The target is the large subunit of a nickel-dependent hydrogenase from Bacillus velezensis, possibly just one domain of it: MKHYEVTRHAVDRAVERLGISRPQAAGHIRNLMQTAFYVGDLSNEHGHRTKAFDHIKSRTRLIVDGIRVVTVYKMGSFGASRR

The starting binder is an antibody Fv with a heavy chain (HC) and a light chain (LC): VH: QVQLQQSGAELVKPGASVKLSCKASGYTINDDYSYWVKQRPGQGLEWIGEIYTGNGKTNFNEKFKSKATLTVDKSSSTAYMQLSSLTSEDSAVYYCTRWDFLLYWGQGTLVTVSA VL: DIQMTQSPASLSVSVGETVTITCRASENIDNQLAWYQQKQGKSPQLLVYAAKDLADGVPSRFSGSGSGTQYSLKINSLQSEDFGSYYCQHNKNAPLTFGGGTKLEIK

This is the structural model for those sequences.
């Protein structure tokens, strides 16, 4: 089973965007990653690369740097308008 | 639903280039990933590369890095793949795809390279 | 790059039989594996993601299993609409390589 580290920023975003309680946020994020689907690479203007993973059933996008989940989105606010 | 309409079949000579198109429609098209896949007759599927439609950034299978160029035109919701220096090994059906929590596939474009 | 070795290359079976198709990855892919079905003359369609999760609308006679480097797609009680080609694909990192495919034909 792959282990991910969860940043404080990702916890903050999970609380804000997913409505998850702060004590449960890191565990929730790790659970989403167990079945997440790799969708592509991202790079910033300076060439630093991260990976996007989507948890399909919850429509959650997770941004990963190595083994660290650095942020999360509920899709409808990143890359797609679903409303 | 996303719908992907690919350009029509191409018959081209060795050494030429071809530019294939893939127009997305069926909902408000937002930035996300698009992939291209090659399928030679009687052979399996090969992943060519990806493009993020928001900024045009690409990532390629090394095998295709000098063969394929991926671009997007956001105003027309159309992705493009150009294949250069064509040989008989490039004869195949080429699929475009679009990610939206379900992988949508175009109908494929047949490219035939014939002397 | 991660190589995917799929077997068998082809299989001749009758409606109602149970079929198992396998994929081996050249390294651990952490269940980041998808299965696709391609019917004759059509584009591929996603069946399974994350090794074992069925895509929406896929009948429960399909199931995915495995871990690490070894994965399987099982079709219980084969139906006439299940004939076609099947491909695995890892989605751990680019390039997202496919297995060589399995052609499933009516006996």

The site centers on the target's strand from F37 to S43, with D54, I56, R59, R61 and M75 nearby. Initially, HC Y33, HC Y35 and HC E50 hydrogen-bond to that strand's backbone, while HC W99 and HC F101 lie against I56 and its neighbors. Binder residues are marked HC or LC, and unmarked residues are the target's. Numbering is sequential along each chain, not by an antibody scheme.

None of these binders has been made or tested; all structures and binding effects are predictions. Each variant is built on and compared with the template, the best design so far.

What follows from changing Y to T at HC position 52 and D to Y at HC position 100? HC Y52 has no steady contact, and HC D100 forms a salt bridge with R59.

Result: The pair is computed to be strongly unfavorable. No reliable binding pose emerges, so contacts cannot show which change is responsible.

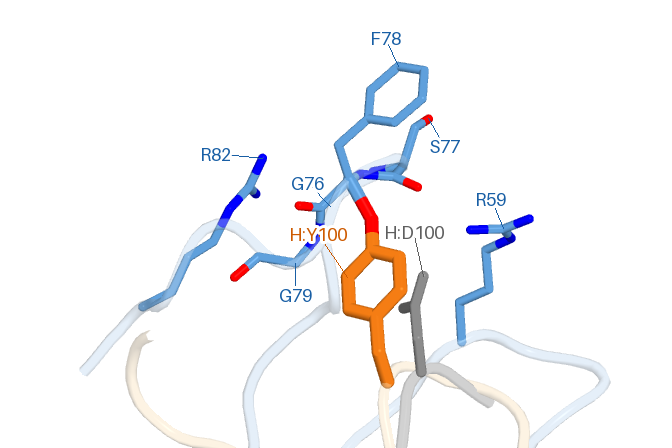
D to Y at HC position 100 near R59 and F78, with the old side chain gray, the new one orange and target residues blue. The close-ups each come from a single predicted structure, whose polar contacts are dashed; the text counts only contacts that most of the models share.

How does the binder respond to K to V at HC position 57 and L to K at LC position 96? HC K57 grazes S43 and N44, while LC L96 rests on Y38.

Result: The calculation favors this variant, which becomes the template. HC V57 packs against D41, L42 and S43. LC K96 still rests on Y38 and adds a hydrogen bond to the V39 backbone. Elsewhere, new hydrogen bonds reach G40, R49 and R61, while HC D32 loses its salt bridge to R61. A compact valine may suit the strand better than a flexible lysine, though either change could supply the gain.

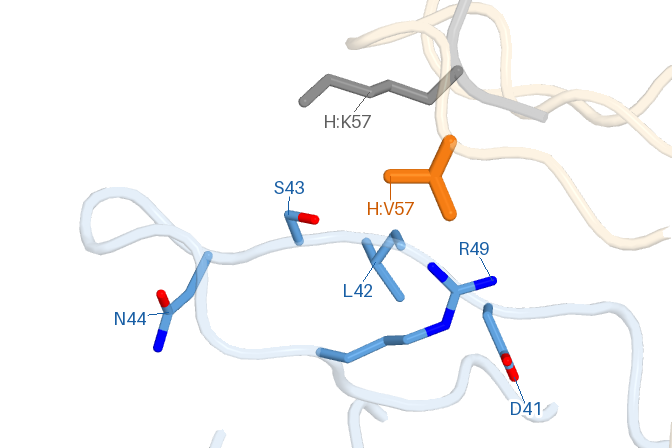
K to V at HC position 57, beside D41, L42 and S43.

What about D to I at HC position 31 with Y to F at HC position 33? The HC D31 backbone bonds to R61. HC Y33 covers V39, G40, D41 and A52 and hydrogen-bonds to the backbone of G40 and D41.

Result: The computed effect is about neutral, and the template stays. HC F33 lacks those bonds but keeps the packing and reaches L42, while the HC I31 backbone bonds to S81 instead. The ring seems to matter more than its hydroxyl.

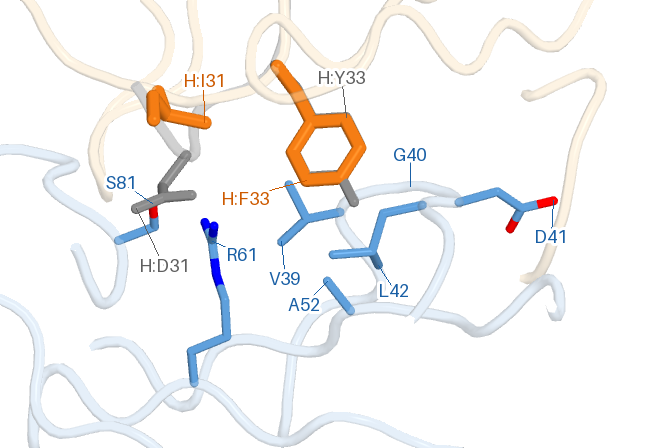
Y to F at HC position 33 and D to I at HC position 31, with V39, G40, D41, R61 and S81.

Suppose the changes are Y to Q at HC position 33 and V to R at HC position 57. How does the binder fare, given that both old residues pack along the strand at D41?

Result: It is heavily disfavored by the calculation. HC Q33 packs only on V39, bonding to its backbone, and HC R57 trades packing for a hydrogen bond to S43. HC Y35 and HC E50 lose their bonds to the strand. Flexible polar side chains probably cover this surface poorly.

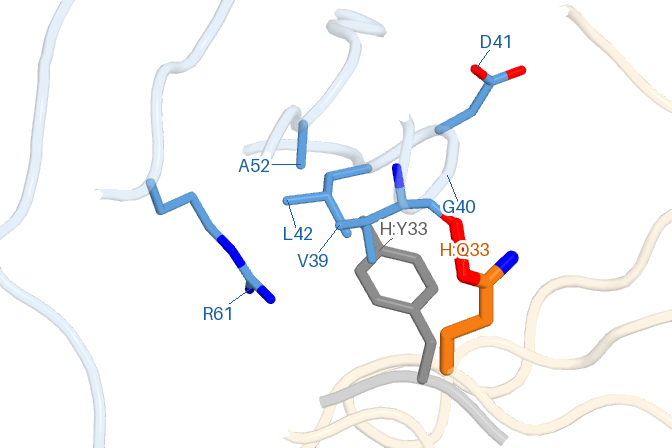
Y to Q at HC position 33, near V39, G40 and D41.

What is the effect of F to E at HC position 101 and K to V at LC position 96? HC F101 lies against D54, I56, R59 and M75, and LC K96 contacts Y38 and the V39 backbone.

Result: These changes are computed to be very unfavorable, leaving no dependable pose. Glutamate would put a charge beside D54 and the nonpolar I56, and valine cannot make lysine's side-chain hydrogen bond. Either could contribute.

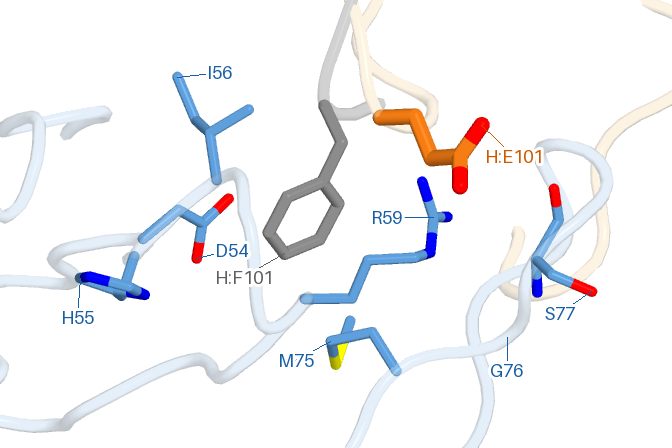
F to E at HC position 101, with the variant overlaid on the earlier pose near D54, I56 and M75.

Where do D to Y at HC position 32 and E to R at HC position 50 lead? HC D32 has no steady contact in the template. HC E50 bonds to the D41 backbone, close to that residue's own negative charge.

Result: The calculation strongly disfavors the pair, and the pose shifts. HC R50 finds no steady partner, HC Y32 only brushes V39 and G40, and HC Y33 slips off D41. Reversing the charge yields no salt bridge, and the lost backbone bond may have helped align the strand.

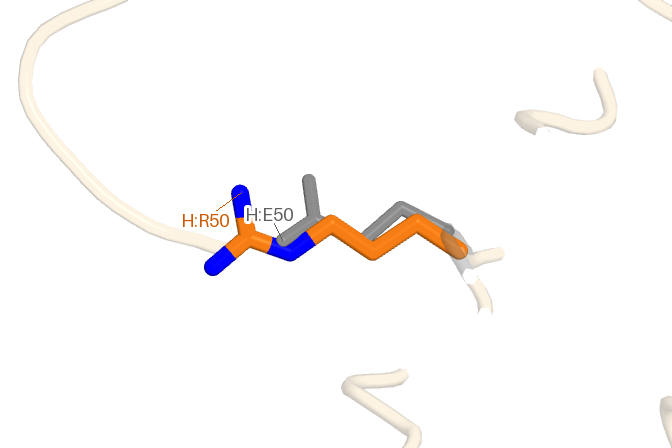
E to R at HC position 50, with the old binder overlaid on the new pose and no target residue close enough to draw.

How do D to Q at HC position 100 and K to V at LC position 92 compare with the template? HC D100 pairs with R59 and bonds to the G79 backbone, while LC K92 skims Y38.

Result: They are computed to be unfavorable. HC Q100 exchanges those polar contacts for packing on F78, and LC V92 only skims Y38 and K51. HC V57 also loses its packing on D41 and S43, so a loosened hold on the strand may be involved.

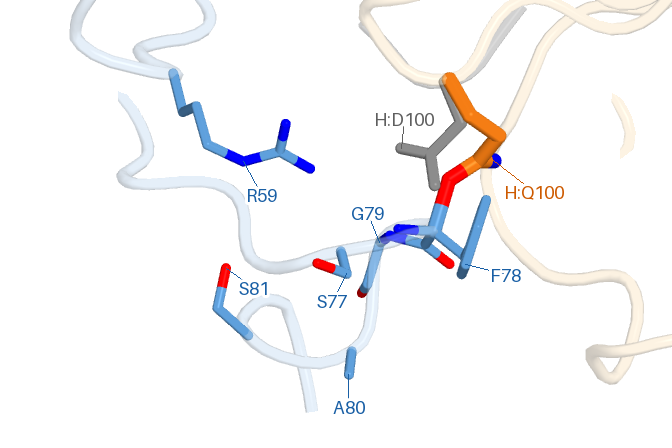
D to Q at HC position 100, near R59, F78 and G79.

What happens with W to E at HC position 99 and F to R at HC position 101? HC W99 packs on F37, V39 and I56 and hydrogen-bonds to D54. HC F101 covers D54, I56, R59 and M75.

Result: This variant is sharply disfavored by the calculation and has no trustworthy pose. The likely cause is that charged side chains replace aromatic rings over a largely hydrophobic patch, where shedding water would be costly.

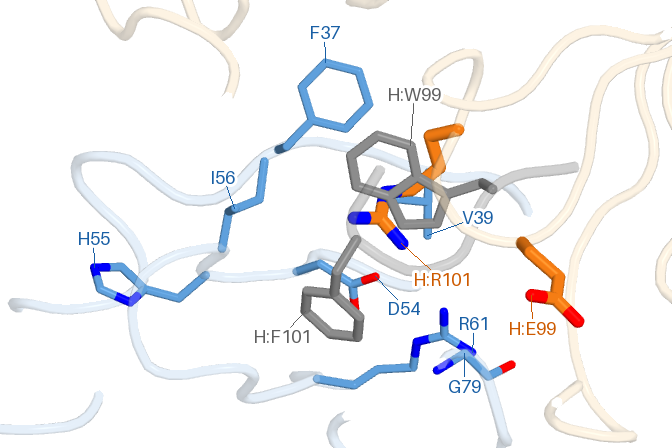
W to E at HC position 99 and F to R at HC position 101, with the variant overlaid on the earlier pose near F37, D54 and I56.

What comes of V to K at HC position 57 with D to L at HC position 100? HC V57 sits against D41, L42 and S43, and HC D100 engages R59 and G79.

Result: The combination is computed to be unfavorable. The restored HC K57 hardly reaches S43, HC L100 packs on F78, and hydrogen bonds to G40 and R49 disappear. This fits the idea that valine steadies that end of the strand, although its effect is not isolated.

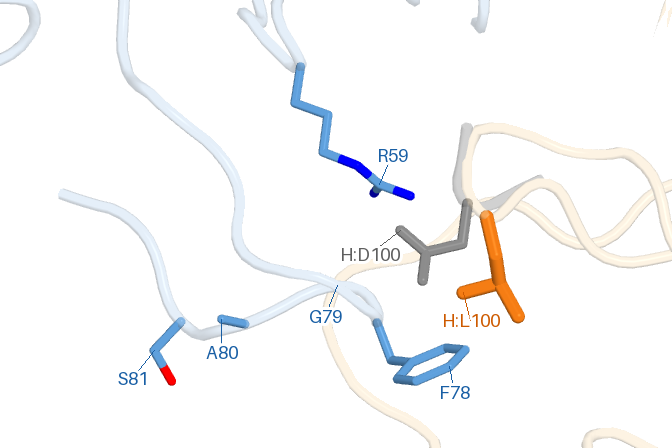
D to L at HC position 100, near R59, F78 and G79.

How does the calculation treat Y to V at HC position 33 and K to R at LC position 92? HC Y33 spans V39, G40, D41 and A52, whereas LC K92 has only a glancing contact with Y38.

Result: It disfavors them by a wide margin. HC V33 reaches only V39, and HC Y35 and HC E50 again lose their backbone bonds to the strand. LC R92 lands near the like-charged K2. Valine is probably too small to stand in for the ring, and repulsion may add to the cost.

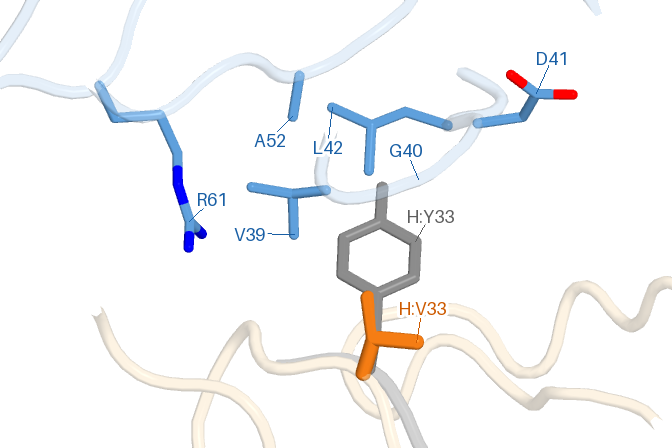
Y to V at HC position 33, near V39, G40, D41 and A52.

What if Y to F at HC position 33 is paired with D to L at HC position 100? The tyrosine packs on the strand and bonds to its backbone, and the aspartate contacts R59 and G79.

Result: The pair is computed to be favorable and becomes the template. HC F33 keeps the packing and extends it to R61, while HC L100 has no steady contact. The R59 salt bridge thus appears dispensable. Neither change gave a gain with its earlier partner, and the contacts do not fully explain this one.

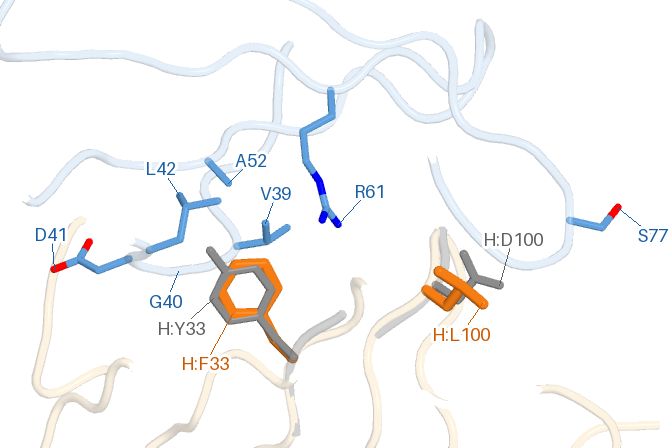
Y to F at HC position 33 and D to L at HC position 100, with V39, G40, D41, A52 and R61.

What do D to I at HC position 31 and N to D at LC position 91 bring? The HC D31 backbone bonds to R61. LC N91 rests on F37 and bonds to the Y38 backbone.

Result: The variant is strongly disfavored by the calculation and binds in a different pose. LC D91 now contacts S77 and F78, while HC I31 keeps the R61 bond and touches V39. Since that isoleucine appeared in a neutral variant, suspicion falls on the aspartate, which lacks asparagine's hydrogen-bond donor.

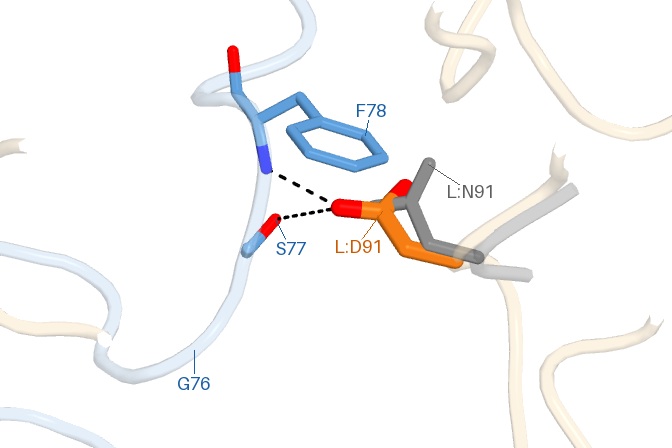
N to D at LC position 91, with the old binder overlaid on the new pose near G76, S77 and F78.

What is expected from N to I at HC position 30 and K to L at LC position 92? HC N30 has no steady contact in the template, and LC K92 just brushes Y38.

Result: The computed effect is highly unfavorable. Neither new residue gains a contact, but HC D31 and HC F33 lose R61, and HC N55 loses its bond to the S43 backbone. The changed positions' own contacts do not explain so large a loss.

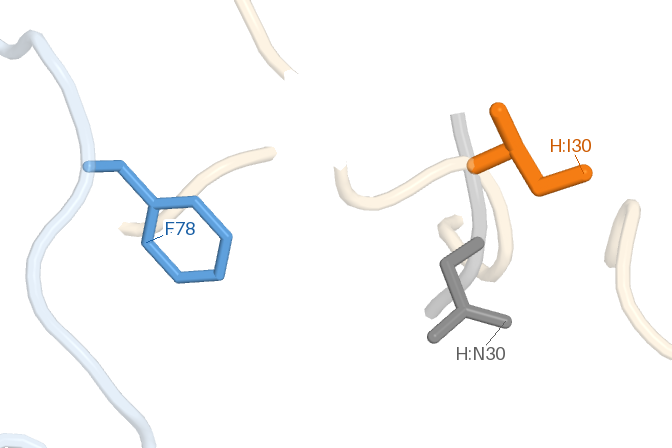
N to I at HC position 30, with F78.

How does the binder fare with F to P at HC position 33 and W to Q at HC position 99? HC F33 covers V39 through D41, A52 and R61, and HC W99 contacts F37, V39, I56 and D54.

Result: The calculation heavily disfavors it, and the pose moves. HC P33 touches only V39, HC Q99 loses I56 and D54, and HC Y35 and HC E50 release the strand. Smaller side chains probably cannot fill the space these aromatic rings occupied.

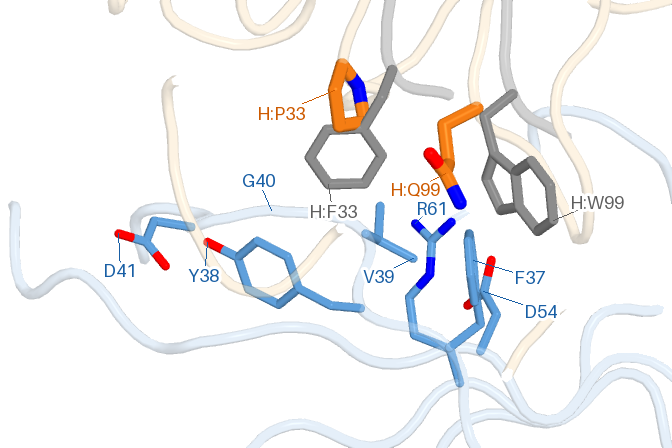
F to P at HC position 33 and W to Q at HC position 99, near F37, V39, D41 and D54.

What about Y to D at HC position 27 and D to E at LC position 30? HC Y27 makes no steady contact, and LC D30 grazes K2.

Result: This pair is computed to be unfavorable. The longer LC E30 forms a salt bridge with K2, but HC D27 gains no contact, and bonds from HC D31 to R61 and from HC N55 to the S43 backbone vanish. The tyrosine may have supported the shape of its loop.

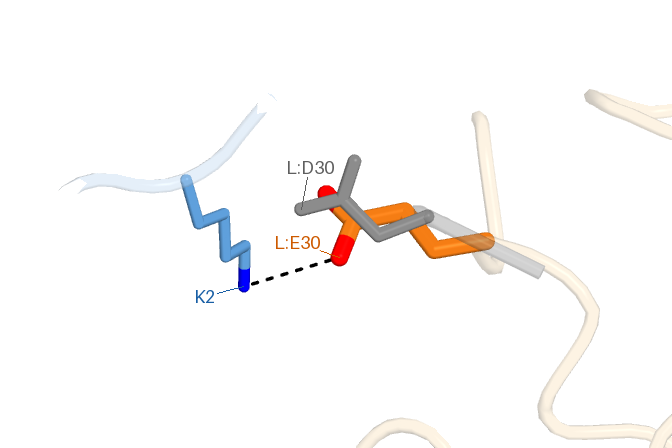
D to E at LC position 30, beside K2.

What follows from D to G at HC position 31 and L to Y at HC position 100? HC D31 bonds to R61 through its backbone, and HC L100 has no steady partner.

Result: The calculation shows little difference, so the template stands. HC G31 keeps the bond, which needs no side chain. HC Y100 packs on M75 and F78 and bonds to the G76 backbone, without net benefit. Tolerance of this tyrosine hints that Y to T at HC position 52 drove the earlier loss, though the template then was different.

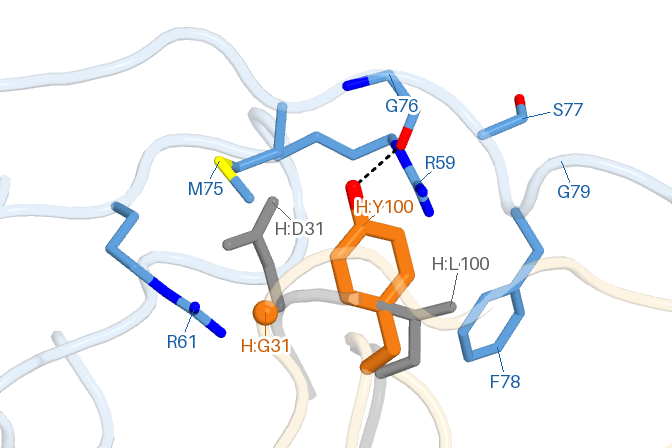
L to Y at HC position 100 and D to G at HC position 31, with R61, M75, G76 and F78.

The best design carries Y to F at HC position 33, K to V at HC position 57, D to L at HC position 100 and L to K at LC position 96. The calculation strongly favors it over the start, with moderate confidence in the interface. Its sequence is: VH: QVQLQQSGAELVKPGASVKLSCKASGYTINDDFSYWVKQRPGQGLEWIGEIYTGNGVTNFNEKFKSKATLTVDKSSSTAYMQLSSLTSEDSAVYYCTRWLFLLYWGQGTLVTVSA VL: DIQMTQSPASLSVSVGETVTITCRASENIDNQLAWYQQKQGKSPQLLVYAAKDLADGVPSRFSGSGSGTQYSLKINSLQSEDFGSYYCQHNKNAPKTFGGGTKLEIK

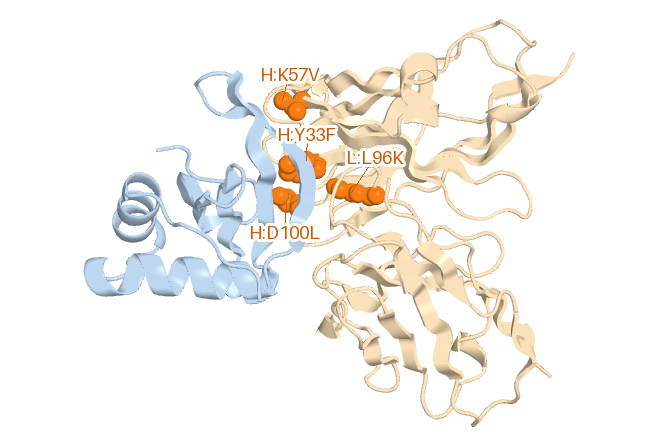
The final complex, with the target pale blue, the binder pale orange and side chains that differ from the start as orange spheres.

For this target, the predictions favor aromatic cover and hydrogen bonds to the strand's backbone, though paired changes leave individual contributions uncertain. HC position 33 suits an aromatic ring over V39 through D41, and HC W99 and HC F101 suit the patch formed by F37, V39, I56 and M75. A compact nonpolar residue at HC position 57 fits against D41 through S43. HC Y35, HC E50, LC N91 and LC K96 supply the backbone bonds, and HC Y52 on L42 appears worth keeping. HC positions 31 and 100 are more permissive.

The predictions argue against small or charged replacements for the central rings, long basic residues at HC position 57, arginine at HC position 50 and aspartate at LC position 91. Every variant altering LC K92 is also disfavored, despite its faint contact. A peripheral salt bridge appears to be worth less than an intact hold on the strand.